User: How does this nanobody sit on its target, phosphoribosylpyrophosphate synthetase from Mucilaginibacter?

Target: MNISSKHHRKLNSAITRRVIELHSKGYDQDFMMQTNRLLCIQNNEDFAASAVQIRVVDQGYDHVDGCFKYIHTIDTFNGQKGVLIADGIFTNAVIH

Starting nanobody: EVQLLESGGGLVQPGGSLRLSCAASGFDFSNSAFSWVRQAPGKGPEWVSGITASEGDTYYADSVKGRFTISRDNSKNTLYLQMNSLRAEDTAVYYCARIYIASDEGLRHYRGQGTLVTVSS

Here is the predicted structure of the unmutated complex.
Amino acid sequence: MNISSKHHRKLNSAITRRVIELHSKGYDQDFMMQTNRLLCIQNNEDFAASAVQIRVVDQGYDHVDGCFKYIHTIDTFNGQKGVLIADGIFTNAVIH
Amino acid sequence: EVQLLESGGGLVQPGGSLRLSCAASGFDFSNSAFSWVRQAPGKGPEWVSGITASEGDTYYADSVKGRFTISRDNSKNTLYLQMNSLRAEDTAVYYCARIYIASDEGLRHYRGQGTLVTVSS
Repeated sequence: MNISSKHHRKLNSAITRRVIELHSKGYDQDFMMQTNRLLCIQNNEDFAASAVQIRVVDQGYDHVDGCFKYIHTIDTFNGQKGVLIADGIFTNAVIH
Repeated sequence: EVQLLESGGGLVQPGGSLRLSCAASGFDFSNSAFSWVRQAPGKGPEWVSGITASEGDTYYADSVKGRFTISRDNSKNTLYLQMNSLRAEDTAVYYCARIYIASDEGLRHYRGQGTLVTVSS
């Protein structure tokens, strides 16, 4: 076990804690942004911007990457709810 | 290489109990967050429970609160799901998943092969 890695390991735990909290509130899918489309990682279903509602709900500093991560909720038209973590902020105005 | 190996599934009667295990290797277990996800036949994946890195705070879907308990043993690199008061609707393949943040790509999941739980009278 590397002792120095223990000193760094809490560096993005606030972000992953927030993700688990959102999962527990029903946002249990995970999304990636791909050129104005959202991909659900769990089932590889993708959605156009008009098929989702996206909101920024939190942010956290990722000390491993040295940047802020923005935590979004995604609600799809067919009732799926999930989380998007990105280096940038996305809203319906940006996607639409 | 990251490995997650689920075990402990089986056939059980309603009201019964099972304990699932997830043996992990190839990454820093104690600094990873985890979840259990299940997939019933013909349905999409359903998040069941999550546990945070290090501190081990626990979270549950409403459908399993009070019946299931997630836990971790960092000395054995093993994640557990204790399932009590099982119901037919708990029938599913259960997967453990590591939750981590990938550089510039965001949230990632890595899952094992799953273990089947069948609840049938």

Expert: Numbering each chain sequentially, binder Tyr59, Ile99 and Ile101 lie along a target helix around Thr16 and Ile20, while binder Glu55 and Asp57 form salt bridges with its Arg17. Framework Trp47 rests against target His23, Ser24 and Asp28, and CDR3 reaches target Asp30 and Ile85. All structures and binding changes here are computed predictions, not measurements.

User: What does D28T/H109E do in the binder?

Expert: Binder Asp28 has no steady contact, while His109 hydrogen-bonds to target Asp30. Predicted binding is far weaker. No reliable pose emerges, possibly because Glu109 repels that aspartate.

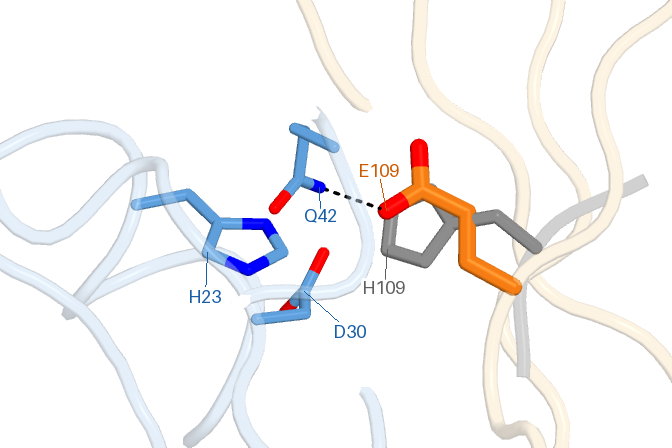
H109E near target His23, Asp30 and Gln42, with the old side chain gray, the new orange and target residues blue. Only one of the repeated predictions is pictured each time, with dashes for its possible hydrogen bonds; the description keeps to bonds found in a majority of the models.

User: And S103R/D104F?

Expert: Both CDR3 residues graze target Asp65, and Asp104 also grazes target Asp87. The modelled interaction gets stronger, making this the baseline. Arg103 forms a salt bridge with target Asp65, while Phe104 makes little contact. Adding a positive charge and removing a negative one probably suits this acidic patch.

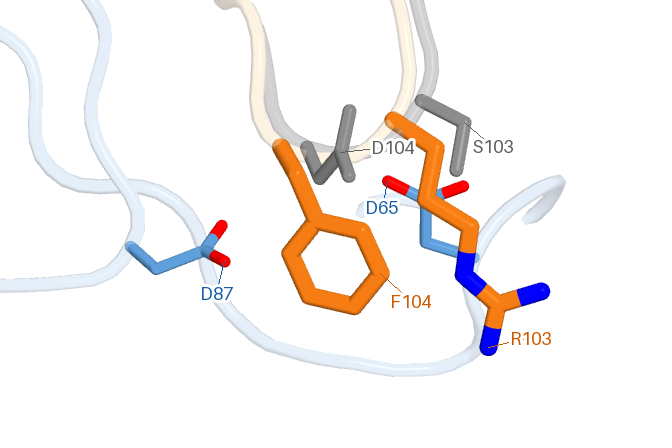
S103R/D104F beside target Asp65 and Asp87.

User: What about D28K/F34I/I101R/H109D?

Expert: Binder Asp28 lacks a steady partner, Phe34 brushes target Ile20, Ile101 contacts target Ile15 and Ile85, and His109 bonds to target Asp30. The combination is predicted to be strongly deleterious. Its placement is uncertain; a charge among isoleucines or an acid facing aspartate could be responsible.

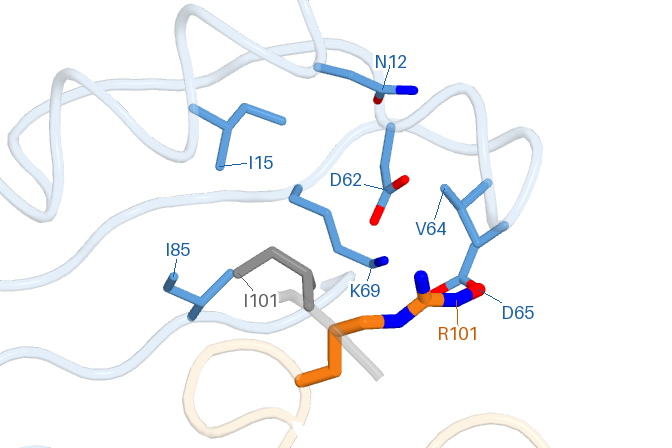
I101R among target Asn12, Ile15 and Ile85.

User: How does G106A/L107Y fare?

Expert: Gly106 skims target Ile85, and Leu107 nestles against target Val19, Asp30 and Ile85. The modelled interaction gets much weaker. The binder shifts, with Ala106 on target Met32 and Tyr107 just reaching target Ile41. The ring may fit poorly where leucine sat.

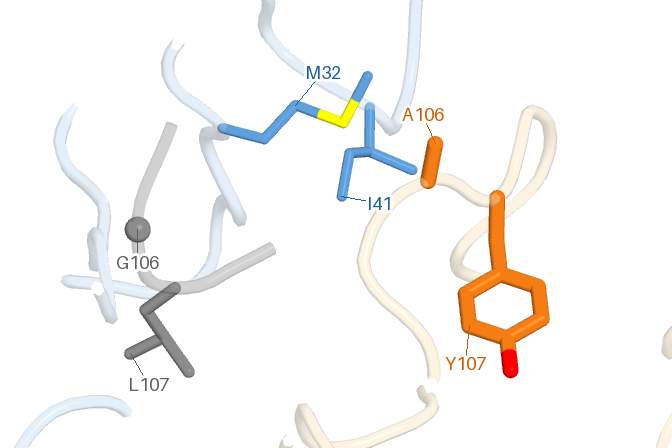
G106A/L107Y near target Met32 and Ile41, with the old binder overlaid on the new pose.

User: And A33G/R103S/L107Y/H109E?

Expert: Ala33 grazes target Thr16 and Ile20, Arg103 pairs with target Asp65, and Leu107 and His109 both meet target Asp30. Predicted binding is much weaker. No dependable pose results, and no single mutation can be blamed.

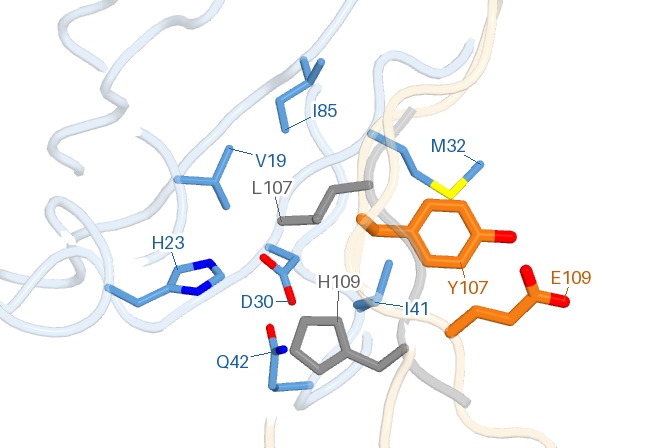
L107Y/H109E near target Val19, Asp30 and Ile85.

User: What about just R103S/L107Y?

Expert: Arg103 bridges to target Asp65, and Leu107 touches target Val19, Asp30 and Ile85. This pair is also predicted to be highly deleterious. The pose is unresolved, perhaps because a charge pair disappears as bulk is added.

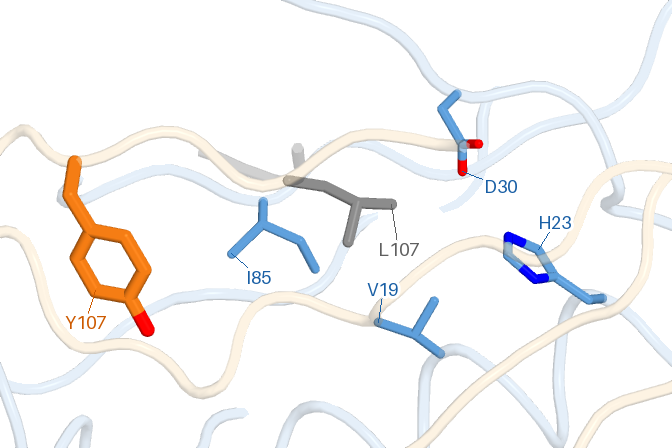
L107Y overlaid on the earlier pose, near target Val19, Asp30 and Ile85.

User: What happens with D57P/L107G?

Expert: Asp57 in CDR2 pairs with target Arg17, and Leu107 lies against target Val19 and Ile85. The modelled interaction becomes far weaker. There is no trustworthy pose, plausibly because proline cannot supply the charge nor glycine the packing.

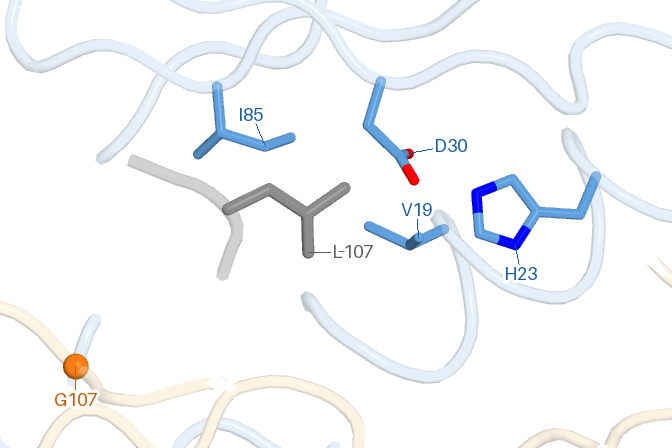
L107G overlaid on the earlier pose, near target Val19, Asp30 and Ile85.

User: And I99L/L107Y?

Expert: Ile99 rests on target Thr16 and Ile20, and Leu107 on target Val19, Asp30 and Ile85. Predicted binding is far weaker, with no settled pose. Tyr107 is a recurring suspect, though it does not change alone.

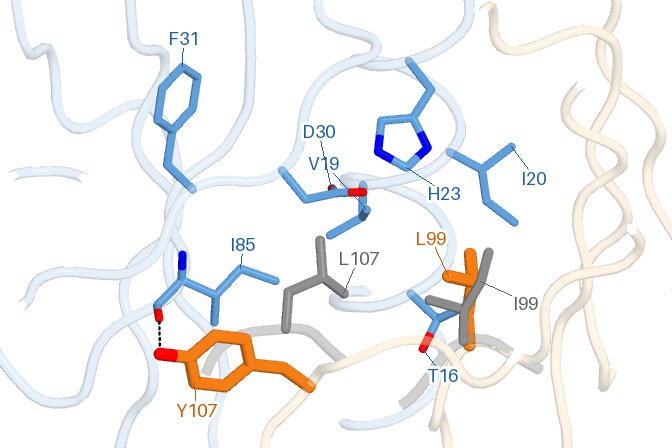
I99L/L107Y near target Thr16, Val19, Ile20 and Asp30.

User: How about G50V/I99N?

Expert: Gly50 brushes target Ile20, which Ile99 contacts along with Thr16. The pair is predicted to be severely deleterious. Placement is unclear, but asparagine may suit this hydrophobic spot poorly, and valine may crowd it.

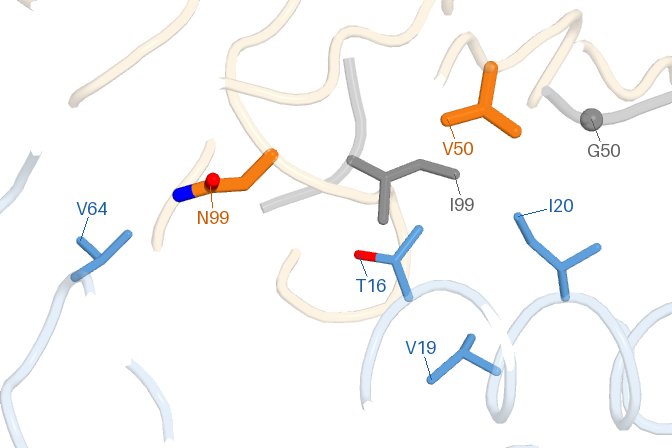
G50V/I99N near target Thr16, Val19 and Ile20.

User: What does N31D/I99L/R103G/E105A do?

Expert: Asn31 grazes target His8, Ile99 contacts target Thr16 and Ile20, Arg103 pairs with target Asp65, and Glu105 skims target Met32. The set is predicted to be beneficial and becomes the baseline. Gly103 trades the salt bridge for a backbone hydrogen bond to target Lys69, and Leu99 keeps target Ile20. Asp31 lightly touches target Lys10 and Leu11, as Ala105 does target Met32. Glycine's flexibility may help the loop settle, but its contribution is not isolated.

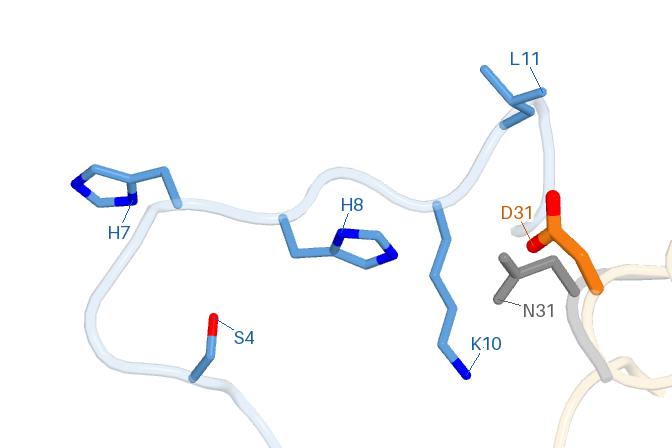
N31D near target His8, Lys10 and Leu11.

User: And I101L/H109E?

Expert: Ile101 contacts target Asn12, Ile15 and Ile85, while His109 hydrogen-bonds to target Asp30 and Gln42. Predicted binding is weaker. Leu101 touches target Ile15 and Thr16, and Glu109 has no stable partner, so altered packing and lost hydrogen bonds may both matter.

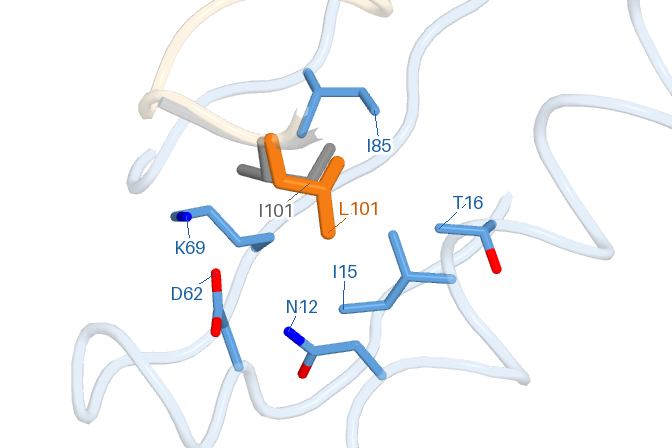
I101L among target Asn12, Ile15, Thr16 and Ile85.

User: What about S54Q/G106A?

Expert: Ser54 only grazes target Lys10, and Gly106 target Ile85. The modelled interaction gets stronger, and this design becomes the baseline. Gln54 brushes target Leu11, while Ala106 settles on target Asp30. Leu107 leaves target Val19 and Asp30, but Leu99, Ile101 and Phe104 gain target Val19, Thr16 and Lys69, respectively. The added methyl group may help reseat CDR3.

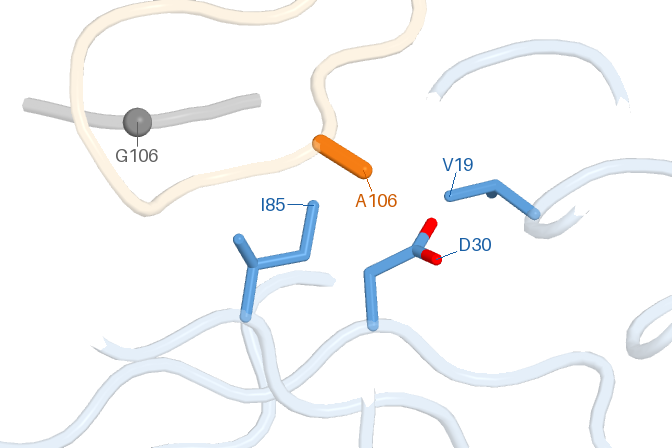
G106A near target Val19, Asp30 and Ile85, with the old binder overlaid on the new pose.

User: How does Y59R/A106Y fare?

Expert: Tyr59 covers target Ile20, Glu21 and Ser24, and Ala106 touches target Asp30. Predicted binding is much weaker. Arg59 gains a salt bridge with target Glu21, but the pose shifts: Tyr106 meets target Ile85, and Phe104 loses target Lys69 and Ile85. The bulkier residue at 106 may displace the loop.

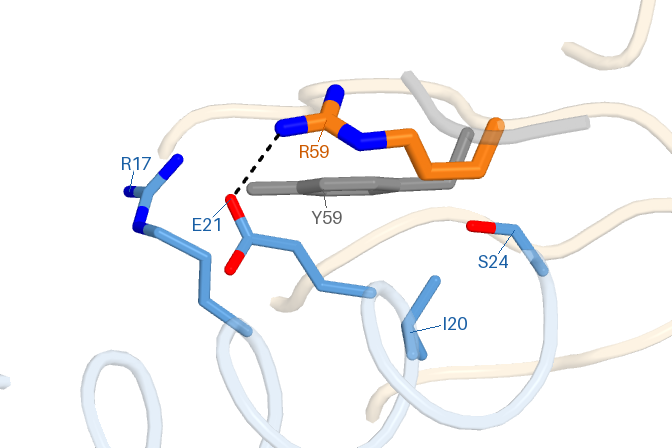
Y59R beside target Ile20, Glu21 and Ser24.

User: And S32Y/G103S?

Expert: Ser32 has no steady contact, while Gly103's backbone bonds to target Lys69. The modelled interaction gets far weaker. The binder moves, Tyr32 finds no partner, and Ser103 loses that bond. The loop may need a backbone shape that glycine adopts more easily.

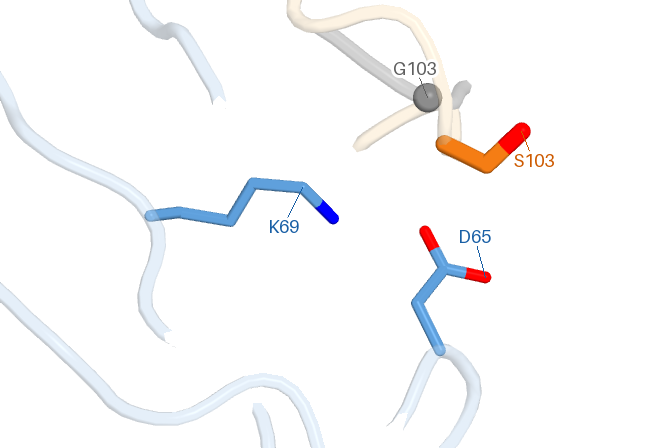
G103S near target Asp65 and Lys69.

User: What happens with S32D/Q54E/G103D/F104D?

Expert: Ser32 lacks a partner, Gln54 grazes target Leu11, Gly103 bonds to target Lys69, and Phe104 lies against target Lys69, Ile85, Ala86 and Asp87. These mutations are predicted to be strongly deleterious. In a shifted pose, Asp32 pairs with target Arg9, but the other new acids make no lasting contact. Target Asp65 and Asp87 probably repel the acidic loop.

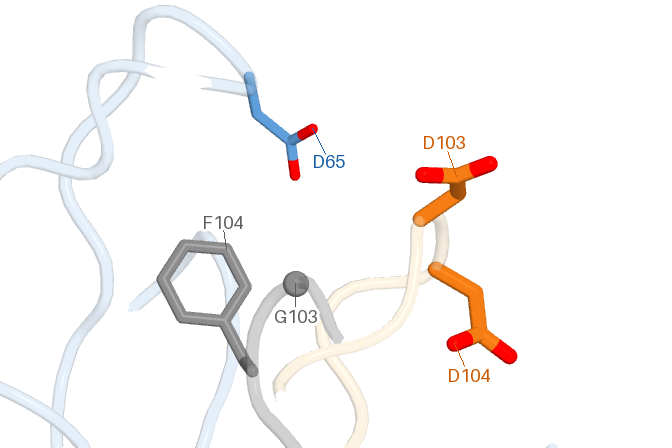
G103D/F104D near target Asp65, with the old binder overlaid on the new pose.

User: How about A33G/L107Y?

Expert: Ala33 skims target Thr16 and Ile20, and Leu107 now rests on target Ile41. Predicted binding is far weaker. Tyr107 keeps that contact and Gly33 loses only faint ones, so the contacts do not explain the drop.

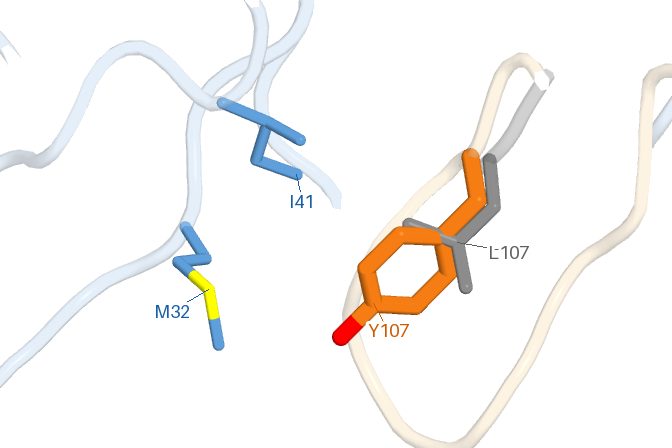
L107Y beside target Met32 and Ile41.

User: And D57A/F104N/L107Y/R108L?

Expert: Asp57 pairs with target Arg17, Phe104 covers the patch around target Ile85, and Leu107 touches target Ile41. Arg108 bonds to the target's His23, Asp30 and Asp28 backbone. The modelled interaction gets much weaker. Both salt bridges vanish, Asn104 retains only target Ala86, Tyr107 stays on target Ile41, and Leu108 merely leans on target His23. The polar and packing losses probably add up.

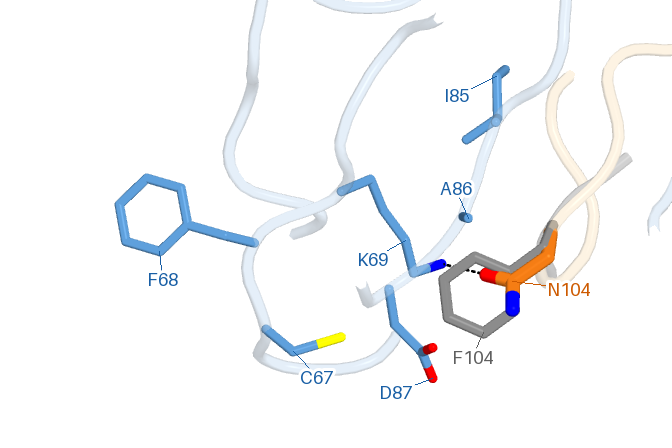
F104N near target Lys69, Ile85, Ala86 and Asp87.

User: Which design is best overall?

Expert: The baseline carrying N31D/S54Q/I99L/S103G/D104F/E105A/G106A relative to the start. Its predicted binding is far stronger than the starting design's, with moderate confidence in the interface.

Its sequence: EVQLLESGGGLVQPGGSLRLSCAASGFDFSDSAFSWVRQAPGKGPEWVSGITAQEGDTYYADSVKGRFTISRDNSKNTLYLQMNSLRAEDTAVYYCARLYIAGFAALRHYRGQGTLVTVSS

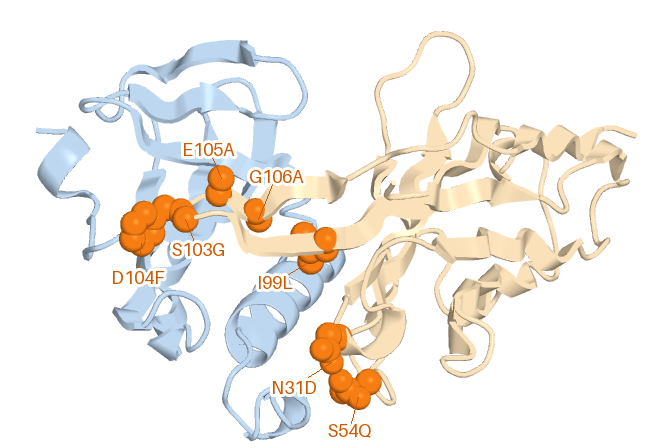
The final complex, with the target pale blue, the binder pale orange and side chains that differ from the start as orange spheres.

User: What does this target want from a binder?

Expert: The predictions favor hydrophobic cover along the target helix, from aromatic Trp47 and Tyr59 and aliphatic Leu99 and Ile101. They also favor complementary charges, with binder Asp57 facing target Arg17 and binder Arg108 facing target Asp30. CDR3 does best with flexible Gly103 by target Lys69, aromatic Phe104 by target Ile85, small Ala105 and Ala106, and Leu107 on target Ile41.

They disfavor acids at binder positions 103, 104 and 109, polar or charged residues at 99 and 101, and tyrosine at 106 or 107. Because every design changes several residues together, these preferences remain inferences.